# A Minibinder at the Surface of Shewanella Lon Protease

The starting design is a 92-residue minibinder that lays its first and third helices against Lon protease from *Shewanella*, with an acidic tail trailing alongside. All structures and binding outcomes here are computed, not measured.

Target sequence: MQTIEMALLIQDTVLLPGGRQELRMVTPNQLLMVANVLKGHYRLALAASKSNSFPPCYETATECEIIDFHQLEDNSLSIVVEGRQRVKVLSGAQLRDQSWIARTLPCQNWQHEPIAEEFEIISAALEQFYEVNPDLLELYSQTHLEDAAWVSQRWLEVLPMYNKDKLLLVEQPDCHKTMDFVLQLLKSHVDV

Starting binder: LSEEELKKAERKKQREKNFKKLFELIKRFLAVLLYAPAPSKKAKKDFKEALGTPKVQGMIEKIAKKWFKIFMKFRKDLGVSEDDDDLDDNDN

Structure prediction before any mutation:
Amino acid sequence: MQTIEMALLIQDTVLLPGGRQELRMVTPNQLLMVANVLKGHYRLALAASKSNSFPPCYETATECEIIDFHQLEDNSLSIVVEGRQRVKVLSGAQLRDQSWIARTLPCQNWQHEPIAEEFEIISAALEQFYEVNPDLLELYSQTHLEDAAWVSQRWLEVLPMYNKDKLLLVEQPDCHKTMDFVLQLLKSHVDV
Amino acid sequence: LSEEELKKAERKKQREKNFKKLFELIKRFLAVLLYAPAPSKKAKKDFKEALGTPKVQGMIEKIAKKWFKIFMKFRKDLGVSEDDDDLDDNDN
């Protein structure tokens, strides 16, 4: 399997396939990286920050696309990224402008699966979470609340977990352990 | 203390600090999930007032303890040792 060179965006978040995040680009190297990605010079990967590593990120990352952008009043740039393809960061280099580039391998995304009846609470609770977090919901032109892979990944992105722990679930071959984990969480407050 | 013992003690202290922070994040998340404000200034004020009551804080604390136990069990089941916990992660 052939490696792919990508611009590497390191953030304190986990982005997963189908997930969307609004990010603020402030530094000259971030703005240059965004320009090069928009010009088609580089594909873009987003990786969660990790100390004491080179590049300073977790290996499990997500290739993403910039689907929207606008300049803010302070001349920074707001971008919206959408996760597309899981990748593994094999190595990286810091360019002269301090931006990162990485050699990556594609990983298989979780297969889409229907939500079984016993897991419908997970989808219903996510819908309710979006109703009370409209700024997050606004990022999505449509949701896929019928899709276990989509729903479980949206939960991983919002749950109050360390990124390392989210990535342990992401590295599983399918959504099943994540669906079980979220179900356990949601059921724990039903018994109150 | 040997250099190795000092490093172990520092890792334990950092892990305890990280766990306290995780527990507070769980409590804040549960406040939103269970008592989410309606999209209005009045609802946000009512939400903050409700959060200030001992009954609501007690409920959040009880559920947060259950969530913390579930998180720790899942980490153990996936092979995360106490020595390998989230010392390297940035906070959310």

On the binder's first helix, Phe29 sits among target Phe129, Trp155, Val158, Leu159 and Pro160. On its third, Trp67, Ile70, Phe71 and Phe74 cover a largely nonpolar surface around target Phe181 and Leu185. Every mutation is made in the binder, and each variant is compared with the best design so far, the current lead.

## The third helix and its flanks

Changing phenylalanine 19 to glutamate and lysine 66 to serine makes predicted binding stronger. Either residue at position 19 only grazes target Tyr162. Lys66 rests on target Ser188 and hydrogen-bonds to its backbone, whereas the shorter serine hardly reaches it. Elsewhere, binder Arg75 gains contact with target Tyr162, and binder Leu78 leaves target Leu169. These contacts do not explain the gain, and neither mutation can be credited alone. Both are carried forward.

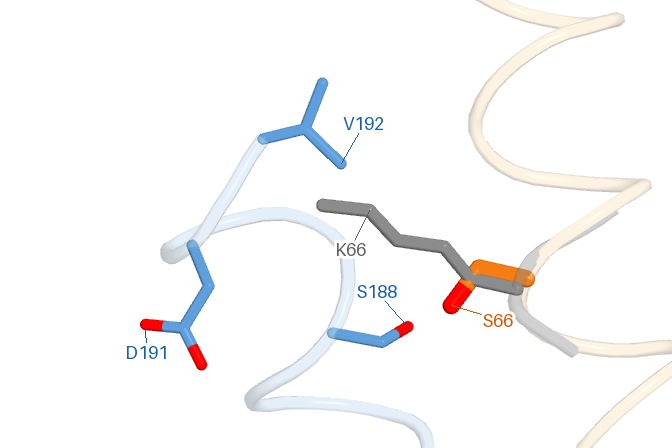
Lysine 66 to serine, with the old side chain gray, the new one orange, and target Ser188, Asp191 and Val192 blue. The close-ups each come from a single predicted structure, whose polar contacts are dashed; some don't hold up in repeat predictions, and the text doesn't count them.

The model suggests that mutating tryptophan 67 to threonine leaves affinity far lower than before. Tryptophan lies against target Leu159, Pro160 and Leu185, and hydrogen-bonds to Ser188 and the Leu185 backbone. The variant cannot be placed reliably, so its contacts are unknown, but threonine is probably too small to replace the indole ring. Trp67 stays.

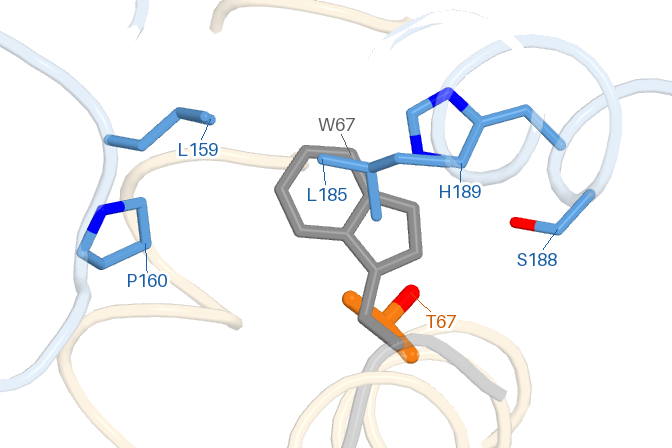
Tryptophan 67 to threonine, beside target Leu159, Pro160, Leu185 and Ser188.

Introducing serine 81 to aspartate should make no difference to modelled binding. This loop serine only brushes target Lys164, and aspartate, despite its complementary charge, finds no lasting partner. The mutation is set aside.

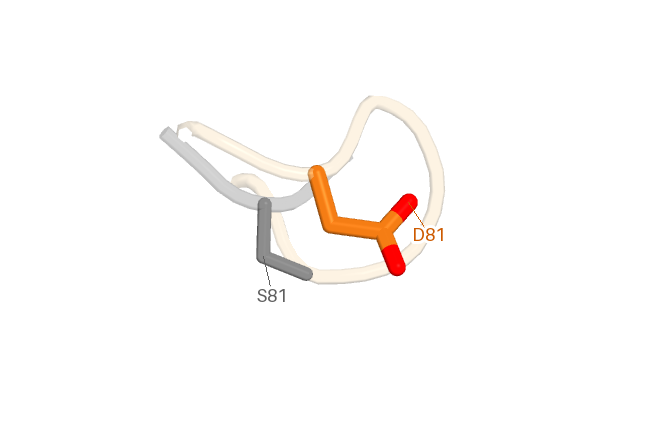
Serine 81 to aspartate, with no target residue near enough to draw.

The expected effect of isoleucine 70 to valine is that binding gets weaker. Both side chains touch target Phe181, Gln184 and Leu185, but valine is one carbon smaller and may fill the space less snugly. Binder Leu78 also regains target Leu169, while binder Arg75 loses target Tyr162. Ile70 is retained.

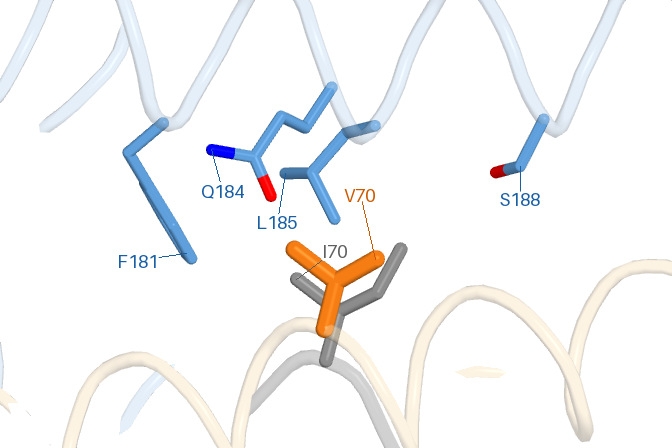
Isoleucine 70 to valine, facing target Phe181, Gln184 and Leu185.

The variant with isoleucine 63 to leucine and asparagine 90 to aspartate is predicted to underperform the current lead. Leucine keeps isoleucine's contact with target His189 and adds Val192, while position 90 loses its faint touch on target Asp12. Binder Arg75 and Leu87 both leave target Tyr162, and the arginine approaches the like-charged target Lys164. Those shifts may account for the decline, but the two mutations cannot be separated, and neither is kept.

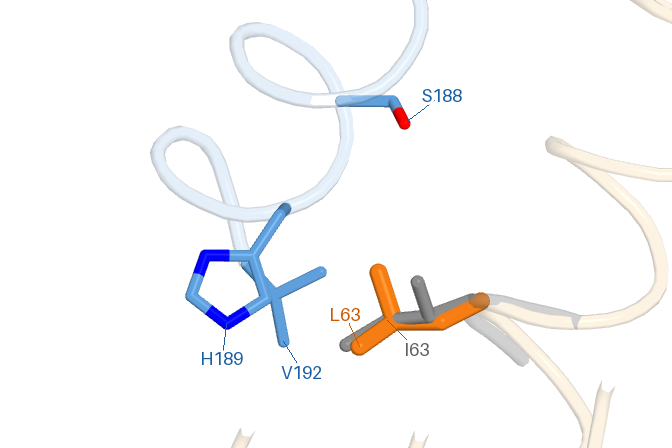
Isoleucine 63 to leucine, near target Ser188, His189 and Val192.

## Along the target's Phe181 helix

Changing phenylalanine 74 to asparagine makes computed binding stronger. The ring contacts target Asp165, Leu169 and Phe181, whereas asparagine keeps only Phe181. Binder Leu78 now reaches target Leu169, and binder Ile26 loses target Pro160. A smaller residue may let the helix settle better, although the contacts alone do not establish why. This variant becomes the current lead.

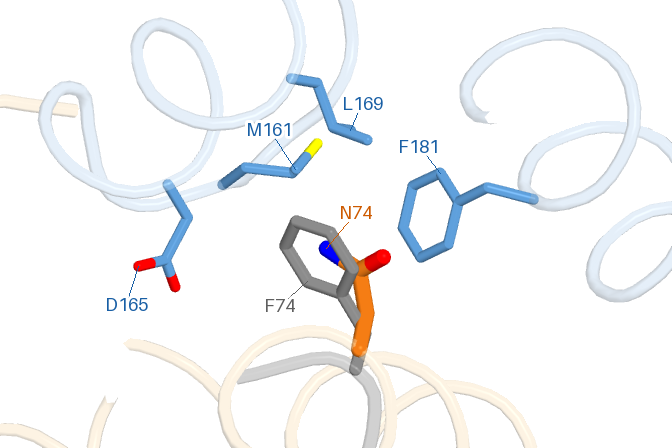
Phenylalanine 74 to asparagine, among target Met161, Asp165, Leu169 and Phe181.

The model suggests that isoleucine 63 to glutamine leaves affinity where it was. Packing against target His189 gives way to hydrogen bonds with the side chain and backbone of target Ser188, and binder Ile26 returns to target Pro160. The polar contacts appear to offset the lost packing, and the lead keeps Ile63.

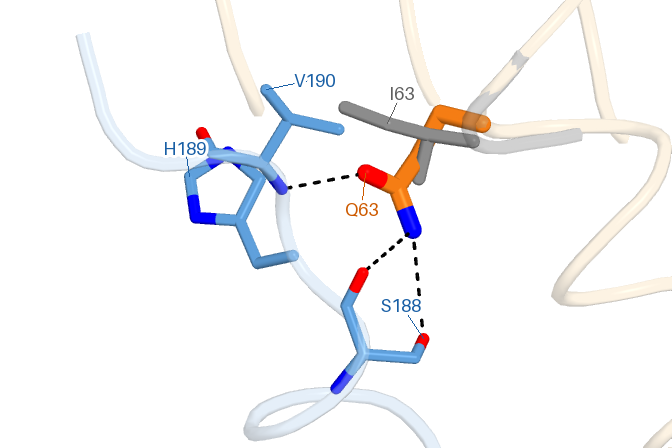
Isoleucine 63 to glutamine, beside target Ser188, His189 and Val190.

Introducing tryptophan 67 to isoleucine with asparagine 74 to leucine is expected to make binding much weaker. Isoleucine still touches target Leu185 but loses Leu159 and the hydrogen bonds to Ser188 and the Leu185 backbone. Leu74 keeps target Phe181 and adds Leu169. Across the interface, binder Phe29 loses target Trp155 and Val158. Given the threonine variant, removing tryptophan is the likelier cause, though this pair does not isolate it. Both mutations are dropped.

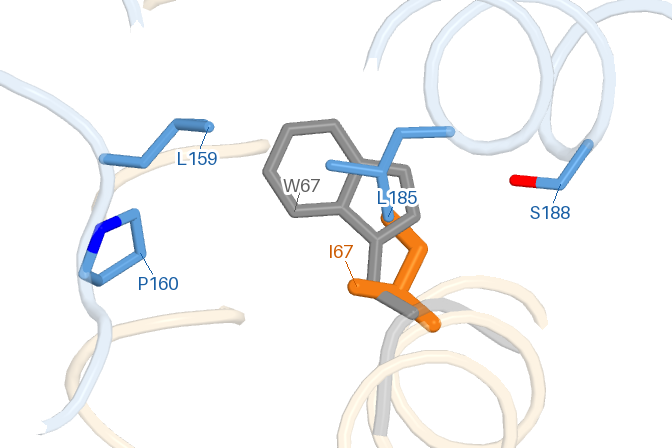
Tryptophan 67 to isoleucine, with target Leu159, Pro160, Leu185 and Ser188.

## The first helix and the tail

The binder with leucine 25 to lysine matches the current lead in predicted binding. Both side chains merely skim target Pro160, which probably explains why a charge is tolerated here. Leu25 remains.

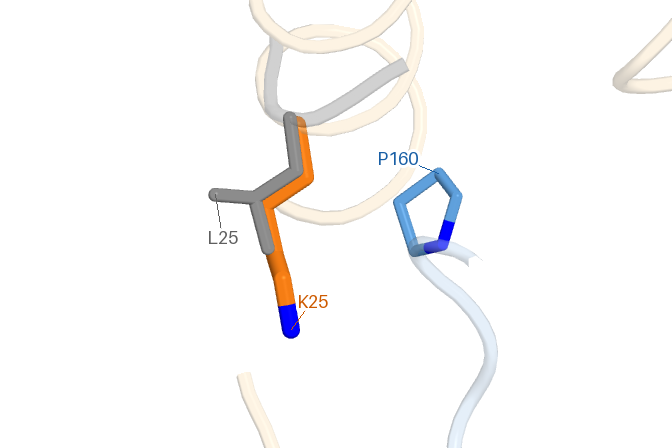
Leucine 25 to lysine, near target Pro160.

Changing leucine 22 to glutamine and aspartate 91 to threonine makes computed binding no different. Glutamine preserves the packing against target Tyr162, and adds a hydrogen bond to the target's Pro160 backbone. Threonine removes a negative charge near target Asp12, but trades contact with target Asn163 for a light touch on Tyr162. Binder Trp67 and Asn74 gain target Pro160 and Leu169 respectively, while binder Arg75 loses target Tyr162. Gains and losses may cancel, and neither mutation is adopted.

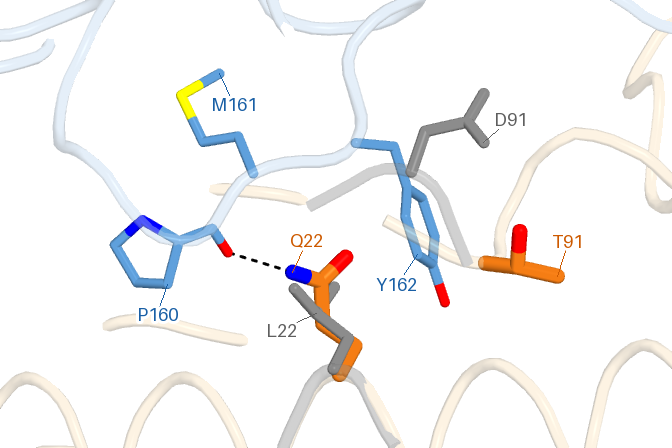
Leucine 22 to glutamine and aspartate 91 to threonine, with the old binder overlaid on the new pose near target Pro160, Met161 and Tyr162.

According to the model, asparagine 92 to glycine leaves affinity about the same. Asparagine lies against target Met161 and hydrogen-bonds to its backbone, while glycine holds no stable contact. Chain ends are often mobile, so these interactions may be worth little. The lead is unchanged.

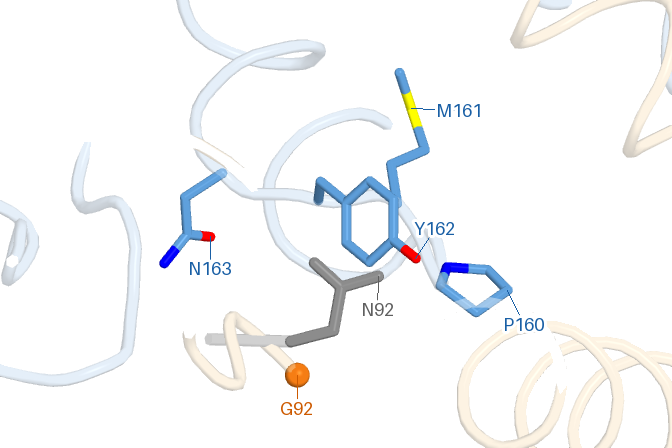
Asparagine 92 to glycine, beside target Pro160, Met161, Tyr162 and Asn163.

Introducing proline 37 to leucine should make modelled binding tighter. Proline scarcely reaches target Val132, whereas leucine settles against target Ala125 and Gln128. Binder Val32 also gains target Phe129, and the backbone of binder Ala36 hydrogen-bonds to target Gln128. Leucine offers a longer nonpolar side chain and lifts proline's backbone constraint, and either could help the helix lie closer. The mutation joins the current lead.

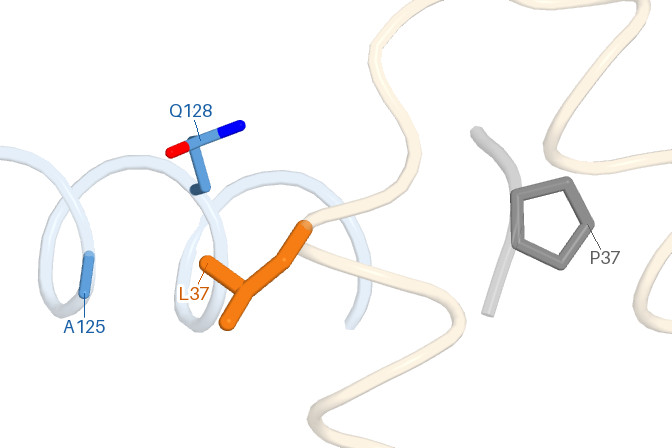
Proline 37 to leucine, with the old binder overlaid on the new pose beside target Ala125 and Gln128.

## The rim and the nonpolar center

The predicted effect of glutamate 19 to lysine with valine 80 to leucine is that binding gets neither stronger nor weaker. Position 19 still only grazes target Tyr162 despite the reversed charge. Valine lightly touches target Lys164, Asp165 and Leu168, and leucine packs more fully against Lys164 and Leu168, without evident benefit to the pair. Neither is carried forward.

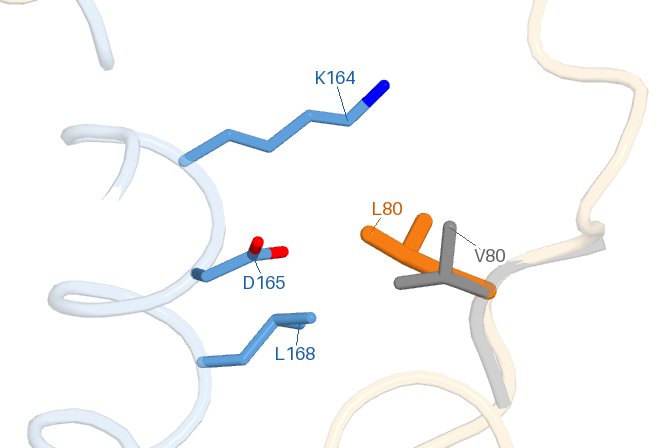
Valine 80 to leucine, facing target Lys164, Asp165 and Leu168.

The variant with alanine 36 to glycine and asparagine 92 to aspartate is computed to match the current lead. Glycine gives up the hydrogen bond to target Gln128 and the packing against Val132, only brushing both. Asn92, in this lead just loosely touching the target around Met161, becomes an aspartate with no steady partner. Binder Leu33 gains target Phe129, which may compensate. The lead stands.

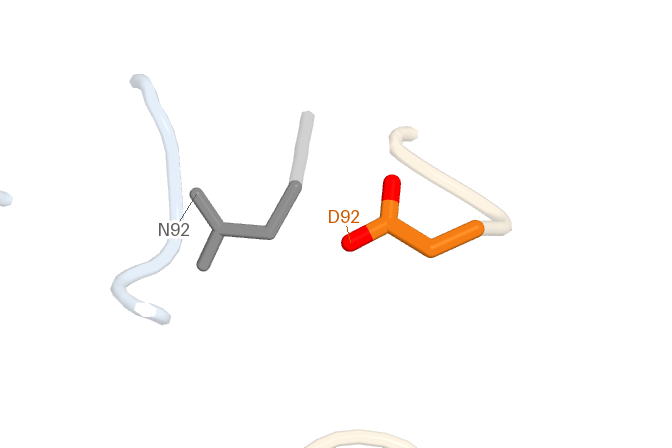
Asparagine 92 to aspartate, with the old binder overlaid on the new pose and no target residue close enough to draw.

Changing phenylalanine 71 to methionine and asparagine 74 to leucine makes predicted binding no different. Methionine keeps the ring's contacts with target Pro160, Met161 and Phe181 but loses Leu185. Leucine again adds target Leu169 to the contact with Phe181. The mutations may each be tolerated or may offset one another, and neither is kept.

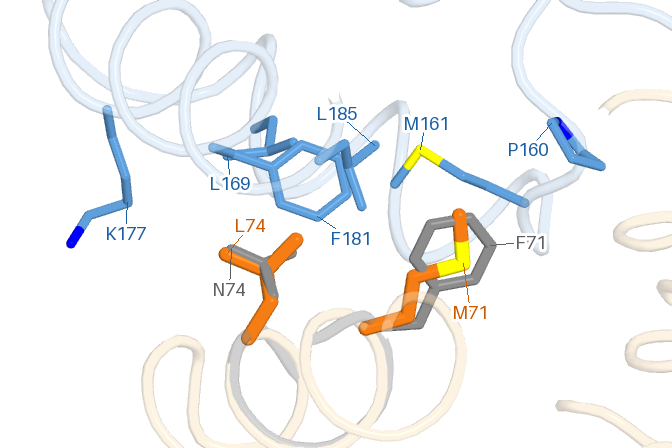
Phenylalanine 71 to methionine and asparagine 74 to leucine, among target Pro160, Met161, Leu169, Phe181 and Leu185.

## The whole interface

The best design combines phenylalanine 19 to glutamate, proline 37 to leucine, lysine 66 to serine and phenylalanine 74 to asparagine. It ranks far above the start in predicted binding, and its interface is modelled with confidence.

Final binder: LSEEELKKAERKKQREKNEKKLFELIKRFLAVLLYALAPSKKAKKDFKEALGTPKVQGMIEKIAKSWFKIFMKNRKDLGVSEDDDDLDDNDN

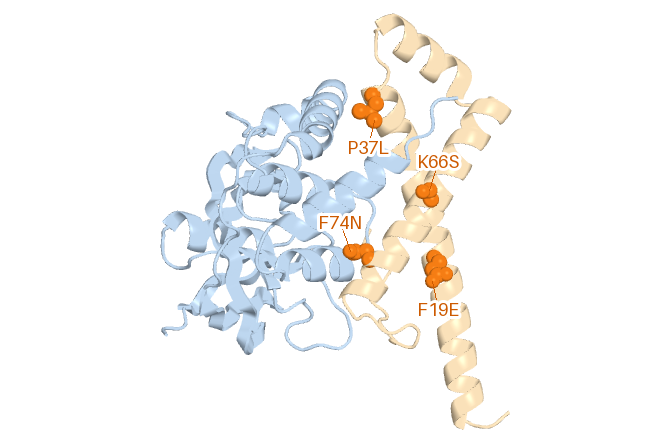
The final complex, with the target pale blue, the binder pale orange, and side chains that differ from the start as orange spheres.

The predictions favor a nonpolar center built on binder Trp67, which both packs against target Leu159 and Leu185 and forms hydrogen bonds. Beside it, they prefer isoleucine to valine at position 70 and asparagine to phenylalanine at 74. On the first helix, they favor leucine at 37, reaching target Ala125 and Gln128. Binder Phe29 and Phe71 supply broad aromatic packing, and binder Arg75, Asp84 and Asp86 form salt bridges with target Asp165 or Lys164, although no variant tests these residues alone.

The edges are more forgiving: binder positions 25, 63, 81 and 92 each accept a different side chain with little predicted change. What the predictions advise against is a smaller residue in place of Trp67, a shortened Ile70, proline at 37, phenylalanine at 74, and Leu63 paired with Asp90.